# Nanobody variants against a CUE domain-containing protein

Target, a CUE domain-containing protein from Adineta steineri (possibly one domain of it): MSTNEQQQNTEQLNMLKERFPHINENKLTRVLQRHDGDFDKVCARLNQREARCNKWESLETRFGPAITTLQQENPSIQSFKRFRLLKIMERFEGDLEKVNEFLQKS

Starting nanobody, numbered sequentially along the chain, as is the target: QVQLVESGGGLVRPGGSLRLSCAASGSIDRFAFMGWYRQAPGKQRELVARITNFGGKRYADSVKGRFTISRDNAKNAVYLQMNSLKPEDTAVYYCNAIHYKDFDLGYWGQGTQVTVSS

Predicted starting complex, target first:
């Protein structure tokens, strides 16, 4: 690795640390290396991860209690993966009859 | 495989404080969420607090203002500071982590007992 590449990678890592202060520096280093020092691509990937987390939190807030109740009342649904159930609840806008009917066909 | 190890539980009087720790066997950046759940005898396991990889925090209504979740990236650990403890906080507290690539891939610790009694 040349000196210019080393200096550029250090500068990009510092920018990533400022932009993503909650991500471990070793992880930022590995992601930057995995994408060949492409700062914009790394930022896009990390922003996408954050958006997925925010979406999950939103879905869990809106539909989590209803899913818990549905699974308690319907043992056949207890084995379904929770994130999948959250997405199905979103698809049918929380309509438990439609959700249950869809899951029975699965 | 990922191991989550809880510590910091114990017996405390009402109004007291405890700090729970959850140490992961590797980098916590791999988890979209880490958090604490609790289960009292005869009750369902319930969310207490959750933190995202990007620092977003969520608390159960029953603990807001009394409990604080935080994380330490260098130590790969998540903490729960519990203040103003009440008898109803008595439970086994479990650390949980959910992988960022698969939100249905989760890990649980073995739990640590918290007992709040006069």
């Amino acid at each position: 690795m040349s000196t210019n590449e080393q200096q550029q990678n250090t500068e990009q890592l510092n920018m990533l640390k400022e932009r993503f202060p909650h991500i471990n520096e070793n992880k930022l280093t590995r992601v930057l290396q995995r994408h060949d020092g492409d700062f914009d691509k790394v930022c896009a990937r990390l922003n996408q991860r954050e958006a997925r987390c925010n979406k999950w939190e939103s879905l869990e807030t809106r539909f989590g209690p209803a899913i818990t109740t549905l699974q308690q009342e319907n043992p056949s649904i207890q084995s379904f993966k929770r994130f999948r159930l959250l997405k199905i609840m979103e698809r049918f806008e929380g309509d438990l009859e439609k959700v249950n009917e869809f899951l029975q066909k699965s | 495989q990922v191991q989550l190890v809880e510590s910091g539980g114990g017996l405390v009087r009402p109004g007291g404080s405890l700090r729970l720790s959850c140490a992961a066997s590797g980098s916590i950046d791999r988890f979209a969420f880490m958090g604490w759940y609790r289960q009292a005898p005869g009750k369902q396991r319930e969310l207490v607090a959750r933190i995202t990889n990007f620092g977003g925090k969520r608390y159960a209504d029953s603990v807001k203002g009394r409990f604080t979740i935080s994380r330490d990236n260098a130590k790969n650990a998540v903490y729960l500071q519990m203040n103003s403890l009440k008898p109803e906080d008595t439970a086994v507290y479990y650390c949980n982590a959910i992988h960022y690539k698969d939100f249905d891939l989760g890990y649980w610790g073995q739990g640590t007992q918290v007992t709040v009694s006069s």

All structures and effects on binding described here were computed, not measured.

## 1. Arg30Ser

Arg30Ser, in the binder's CDR1, left predicted affinity about the same. Neither side chain made lasting contact with the target, which probably explains the tolerance. Nearby binder Asp29 lost its backbone hydrogen bond to target Arg49 at no evident cost. The starting design remained the baseline.

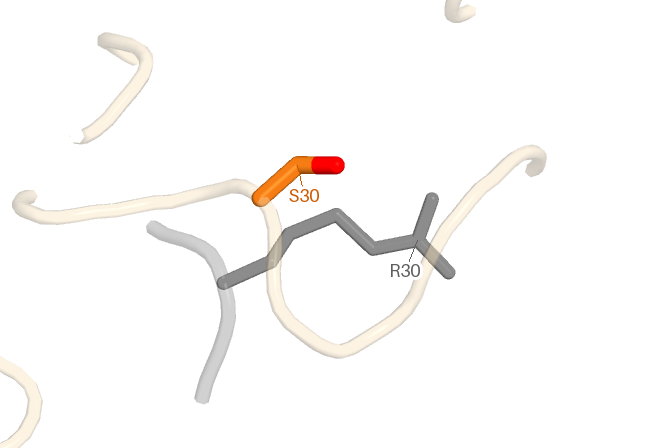
Arg30Ser, with the old side chain gray and the new one orange; target residues, blue in these close-ups, are too distant to appear here. Dashes in these pictures mark polar contacts in a single prediction; the text follows the consensus of the predictions, so the two can differ.

## 2. Phe54Leu

Computed binding went down with Phe54Leu in CDR2. The binder's phenylalanine had rested against target Phe20, Ile23, Arg49 and Glu50, whereas the leucine variant could not be placed reliably. Leucine is also hydrophobic, but it may lack the broad, flat face needed to cover both nonpolar residues and the carbon stems of charged ones.

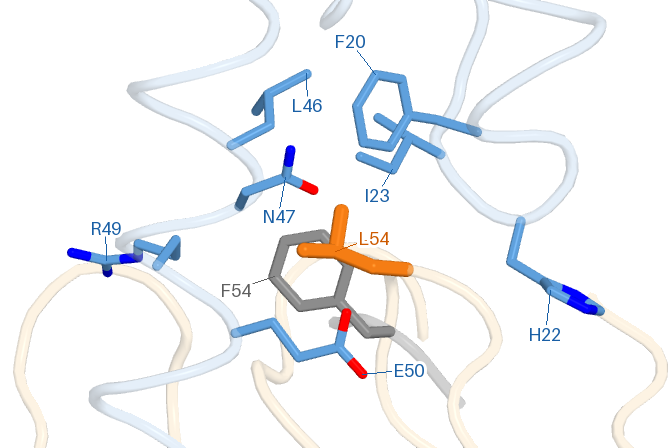
Phe54Leu beside target Phe20, Ile23, Arg49 and Glu50.

## 3. Asp104Pro

Asp104Pro, in CDR3, was predicted to diminish binding sharply. The aspartate had lain against target Lys81 and Phe83 and hydrogen-bonded to the backbone of Arg82 and Phe83. The variant's placement was uncertain. Proline's side chain cannot form such bonds, and in this design the loop may have had nothing to replace them.

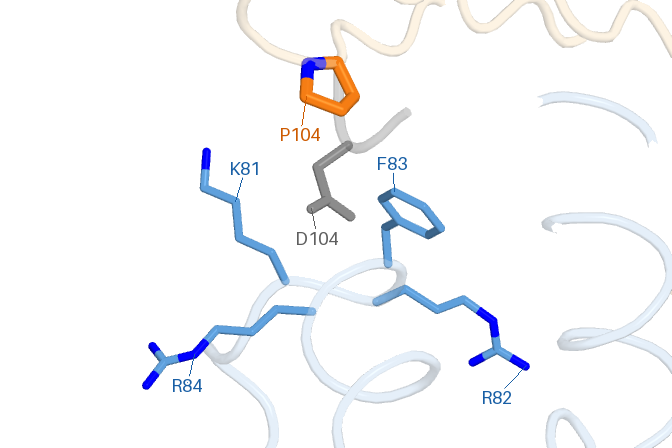
Asp104Pro laid onto the earlier design's pose, near target Lys81, Arg82, Phe83 and Arg84.

## 4. Arg58Met

The CDR2 swap Arg58Met was expected to reduce affinity. Binder Arg58 had lain along target Glu57, forming a salt bridge with it and a hydrogen bond to Thr61. No dependable binding geometry emerged with methionine, which keeps much of the length but has no charged tip. The polar interactions were probably what it lacked.

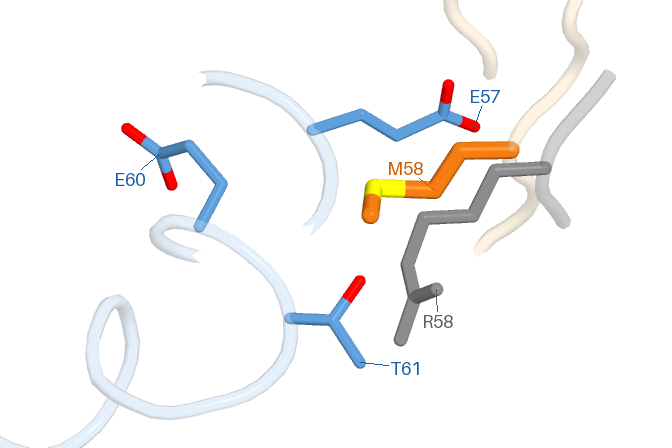
Arg58Met near target Glu57, Glu60 and Thr61.

## 5. Ala32Leu

Predicted affinity decreased when Ala32Leu was introduced into CDR1. The alanine had only grazed target Cys53, and the model could not settle how the leucine variant sat. A light contact need not mean spare room, and the larger side chain may have crowded the target helix or neighboring binder loops.

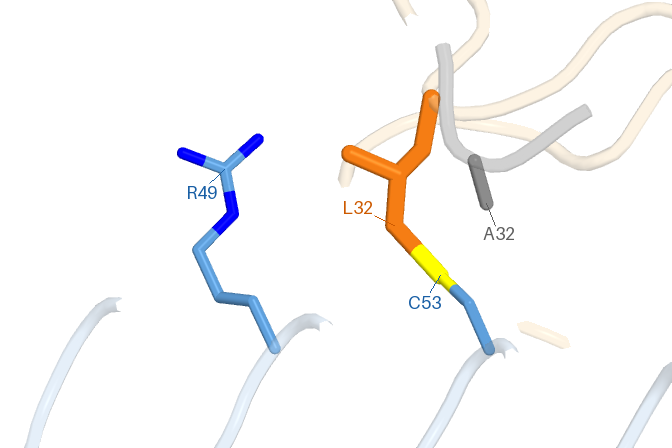
Ala32Leu near target Arg49 and Cys53.

## 6. Gly55Ser

With Gly55Ser in CDR2, computed binding went down. The glycine had just brushed target His22, and the variant's docking was unclear. So faint a contact explains little. Glycine allows backbone angles that other residues resist, so the swap may have strained the turn that presents binder Phe54.

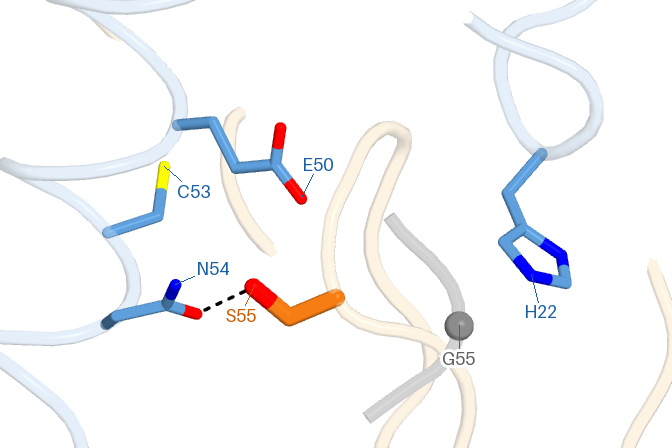
Gly55Ser near target His22, Glu50, Cys53 and Asn54.

## 7. Ile98Val

Ile98Val, at the base of CDR3, was predicted to diminish binding. The isoleucine had reached only the edge of target Trp56, and the valine variant had no trustworthy placement. Valine is one carbon shorter and perhaps left a gap beside the ring or beneath the loop, though the contacts did not establish this.

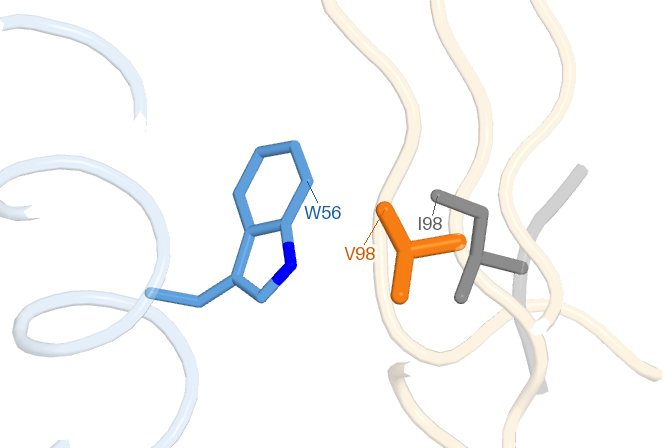
Ile98Val beside target Trp56.

## 8. Tyr100Trp

Predicted affinity increased greatly with Tyr100Trp in CDR3. The tyrosine had leaned on target Arg49 and made a backbone hydrogen bond to Arg52. Tryptophan gave up that bond but covered both Arg49 and Cys53. Binder Thr52 also settled against Cys53, while binder Asp29 lost its backbone bond to Arg49.

The larger ring probably suited this helix because it could shield the arginine's long side chain and the nonpolar cysteine together. This variant became the baseline.

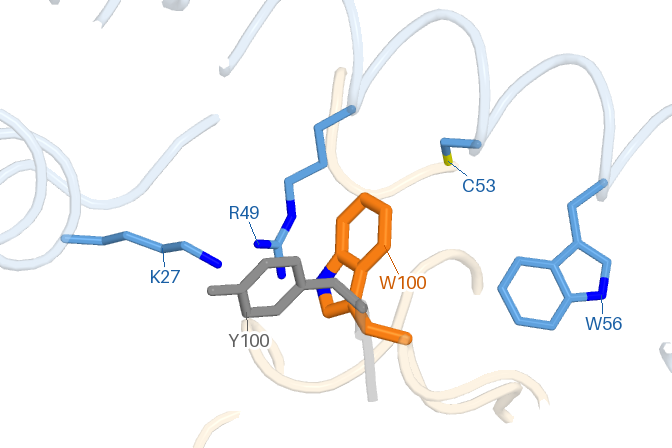
Tyr100Trp near target Lys27, Arg49, Cys53 and Trp56.

## 9. Gly55Ser with Trp100 present

On the new baseline, Gly55Ser was expected to reduce affinity severely. Once again the glycine had only skimmed target His22, and the serine variant could not be positioned with confidence. The same direction in both backgrounds supported the inference that the CDR2 turn needed glycine's flexibility or small size.

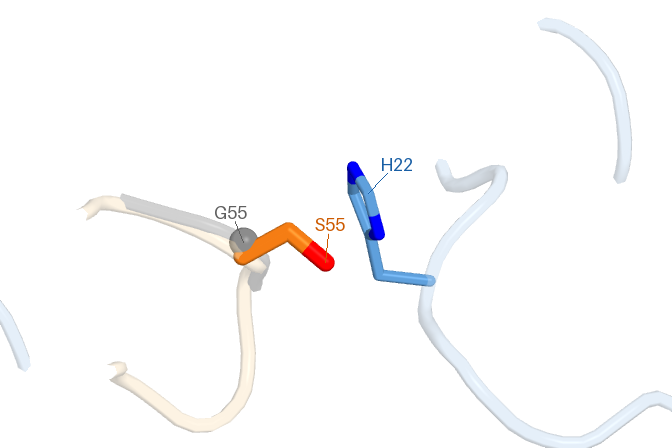
Gly55Ser laid onto the earlier design's pose, near target His22.

## 10. Asp29Ser

Computed binding went down steeply with Asp29Ser in CDR1. In the baseline, the aspartate's only steady partner was target Asn24, and the variant's orientation was unresolved. That contact hardly explained so large a drop. Attraction to nearby target Lys27 or support for the loop's shape may have been lost.

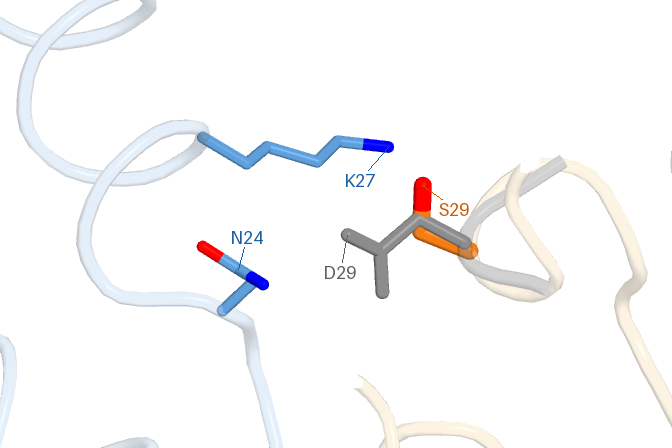
Asp29Ser laid onto the earlier design's pose, near target Asn24 and Lys27.

## 11. Gly56Arg

Gly56Arg, in CDR2, was predicted to boost binding. The glycine had had no consistent partner, but the arginine reached target Glu57 and formed a salt bridge. Binder Arg50 and Arg58 already engaged that glutamate, so the swap probably strengthened an existing charge match. Unlike neighboring Gly55, this glycine had made way for a useful side chain. The baseline now carried Arg56 and Trp100.

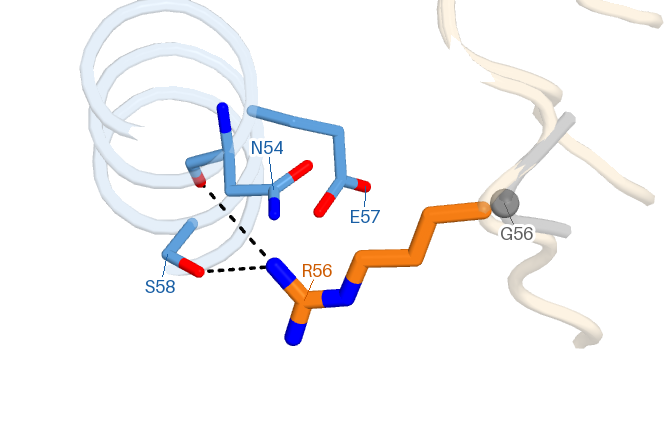
Gly56Arg near target Asn54, Glu57 and Ser58.

## 12. Phe54Gln + Trp100Phe

Together, Phe54Gln + Trp100Phe brought a large decrease in predicted affinity. Glutamine kept target Ile23 and Glu50 but lost the original ring's contacts with Phe20, Arg49 and Cys53. At binder position 100, phenylalanine still met target Arg49 and Cys53, although with a smaller ring.

Elsewhere, binder Phe33 gained target Cys53 and lost Glu60, binder Arg56 bridged to Glu50, and binder Ile98 met Trp56. Binder Arg50 lost its bond to target Thr61, and binder Thr52 left Cys53. Reduced aromatic coverage plausibly outweighed the gains, but neither swap could be blamed individually.

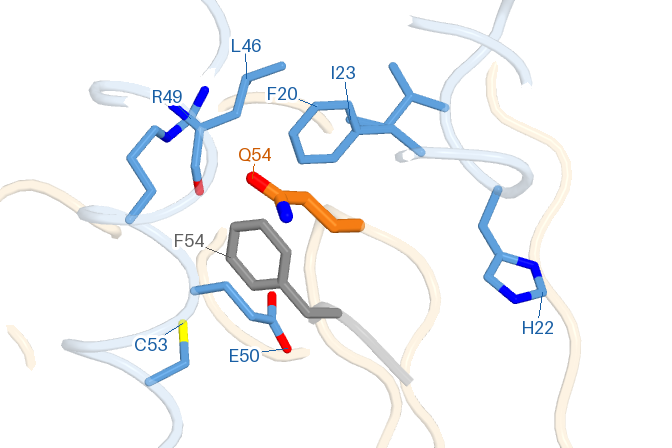
Phe54Gln near target Phe20, Ile23, Arg49, Glu50 and Cys53.

## 13. Gly106Pro

The CDR3 swap Gly106Pro was expected to reduce affinity. Neither residue engaged the target steadily, yet the nanobody shifted. Binder Asp29 gained a salt bridge to target Arg30. Binder Phe33 exchanged target Glu60 for Cys53, and binder Arg50 moved against Trp56, losing its close fit to Glu57 and its bond to Thr61. Proline's rigid backbone probably reshaped CDR3 and disturbed the interface indirectly.

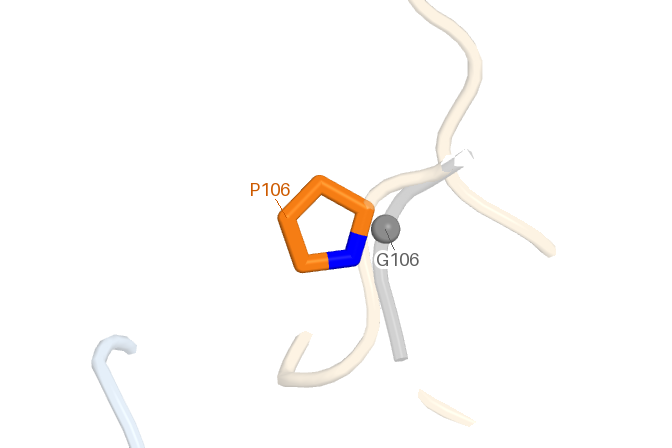
Gly106Pro with the old binder laid onto the new pose and no target residue near enough to draw.

## 14. Asp104Arg

Computed binding barely moved with Asp104Arg. In this baseline the aspartate merely rested against target Lys81, without the backbone bonds it had made in the starting design. Arginine made glancing contacts with target Gln78, Phe80 and Arg82. Tolerance of a charge reversal suggested that the position no longer depended on an acid. The baseline kept Asp104.

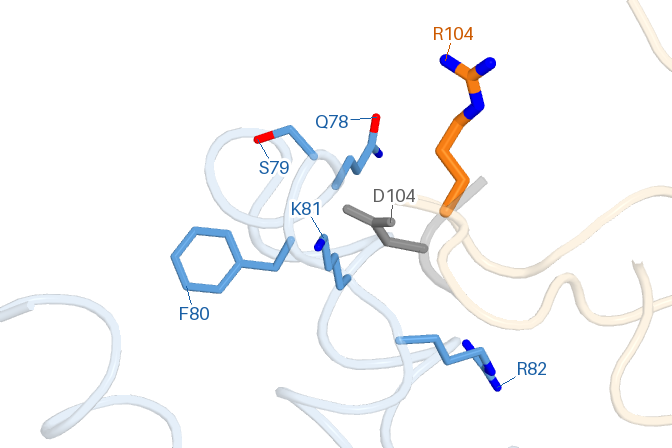
Asp104Arg beside the target stretch from Gln78 to Arg82.

## 15. Thr52Val + Arg56Ile

Thr52Val + Arg56Ile, both in CDR2, were predicted to diminish binding drastically. Binder Thr52 had sat against target Cys53 and Glu57, and binder Arg56 had formed a salt bridge with Glu57. The variant yielded no reliable arrangement. Removing a hydroxyl and a positive charge probably left a surface too nonpolar for the glutamate, though the two effects could not be separated.

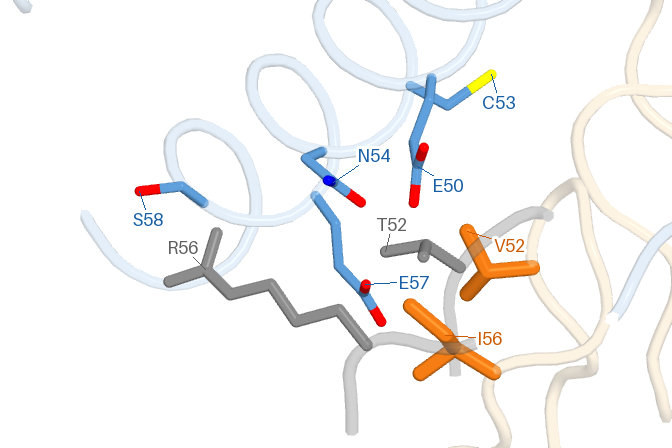
Thr52Val + Arg56Ile near target Glu50, Cys53, Asn54, Glu57 and Ser58.

## 16. Arg58Val

Predicted affinity decreased with Arg58Val. Valine still touched target Glu57, but the salt bridge and all contact with Thr61 disappeared. Binder Ala32 gained target Cys53, while binder Thr52 and Trp100 lost it. Taken with the methionine variant, this suggested that nonpolar contact could not substitute for arginine's charge and hydrogen bonding.

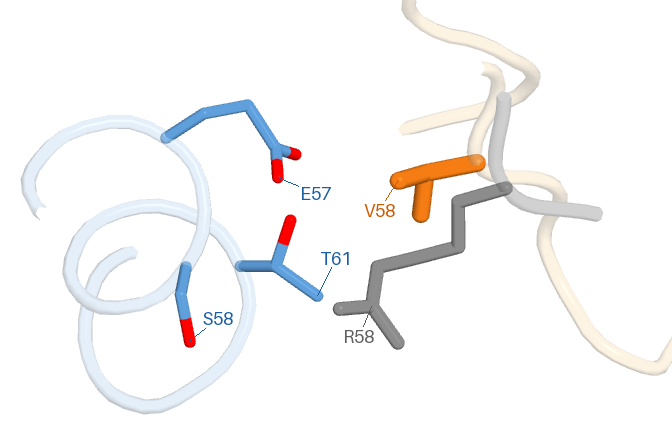
Arg58Val near target Glu57, Ser58 and Thr61.

## 17. Asn53Ala + Asp104Pro

The pair Asn53Ala + Asp104Pro was expected to enhance affinity. In CDR2, alanine kept the asparagine's faint contacts with target His22 and Cys53 and also brushed Ile23. In CDR3, proline lay against target Ser79 and Phe80, where aspartate had touched Lys81. Binder Asp102 gained hydrogen bonds to the backbone of target Arg82 and Phe83, and binder Ile98 closed on Trp56. Binder Phe103 lost its side-chain contacts with target Trp56 and Phe83.

Asp104Pro alone had sharply lowered computed binding in the starting design. Here Asp102 supplied the kind of bonds that Asp104 had originally made, which may be why proline was accommodated. Neither swap was tested alone on this baseline, so the credit belonged to the pair, and both were carried forward.

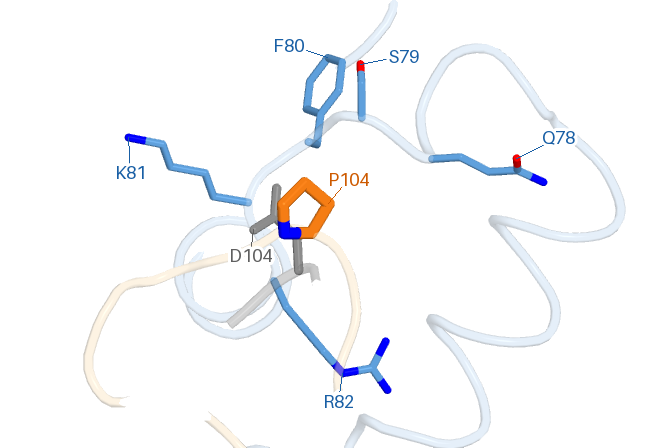
Asp104Pro beside target Gln78, Ser79, Phe80, Lys81 and Arg82.

## 18. Arg50Asn + Phe54Arg

Computed binding went far down with Arg50Asn + Phe54Arg in CDR2. Binder Arg50 had formed a salt bridge with target Glu57 and a hydrogen bond to Thr61. Binder Phe54 had covered target Phe20, Ile23, Arg49, Glu50 and Cys53. How the variant docked remained uncertain. Asparagine is short and neutral, while the new arginine would bring charge to a partly hydrophobic patch beside target Arg49. Either change could have been responsible.

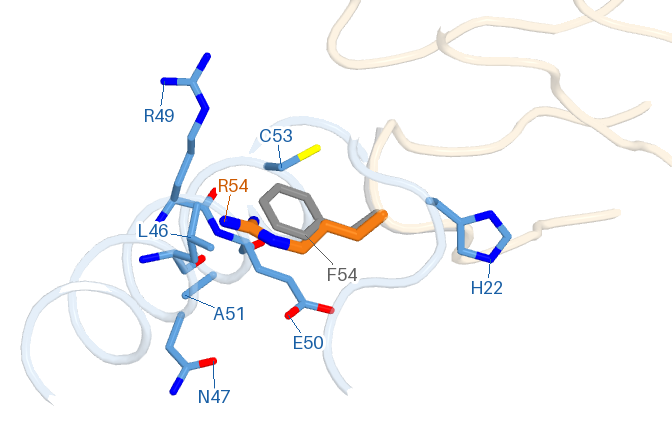
Phe54Arg laid onto the earlier design's pose, near target His22, Leu46, Arg49, Glu50 and Cys53.

## The best design and what the target wants

The best design was variant 17, carrying Asn53Ala + Gly56Arg + Tyr100Trp + Asp104Pro. Its predicted affinity was far above that of the starting nanobody, and its interface was modelled with confidence.

Final sequence: QVQLVESGGGLVRPGGSLRLSCAASGSIDRFAFMGWYRQAPGKQRELVARITAFGRKRYADSVKGRFTISRDNAKNAVYLQMNSLKPEDTAVYYCNAIHWKDFPLGYWGQGTQVTVSS

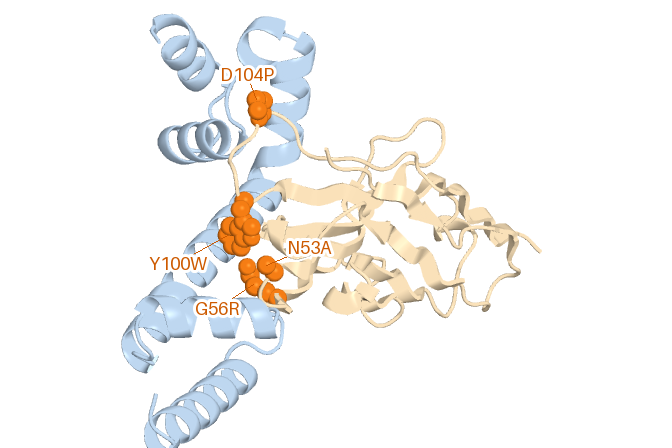
The final complex, with the target pale blue, the binder pale orange and the side chains that differ from the start as orange spheres.

The predictions favored large aromatic side chains around target Arg49 and Cys53: tryptophan at binder position 100 and phenylalanine at 54, the latter also reaching target Phe20 and Ile23. They favored positive charge facing target Glu57, supplied by binder Arg50, Arg56 and Arg58, with Arg50 and Arg58 also bonding to Thr61 and binder Thr52 alongside. Binder Ala32, Phe33 and Ile98 provided nonpolar cover for target Trp56.

At the target's Ser79 to Arg84 stretch, the favored design engaged the backbone. Binder Asp102 bonded to target Arg82, Phe83 and Arg84, and binder Phe103 paired its backbone with that of Arg82. Binder Pro104 fitted against target Ser79 and Phe80, but was favored only together with Ala53 in the later background.

The predictions argued against smaller or polar replacements for the binder's key rings and against nonpolar residues in place of its arginines facing target Glu57. They also favored keeping binder Asp29, Ala32, Gly55, Ile98 and Gly106, where swaps lowered computed binding even though the original contacts had been sparse or absent.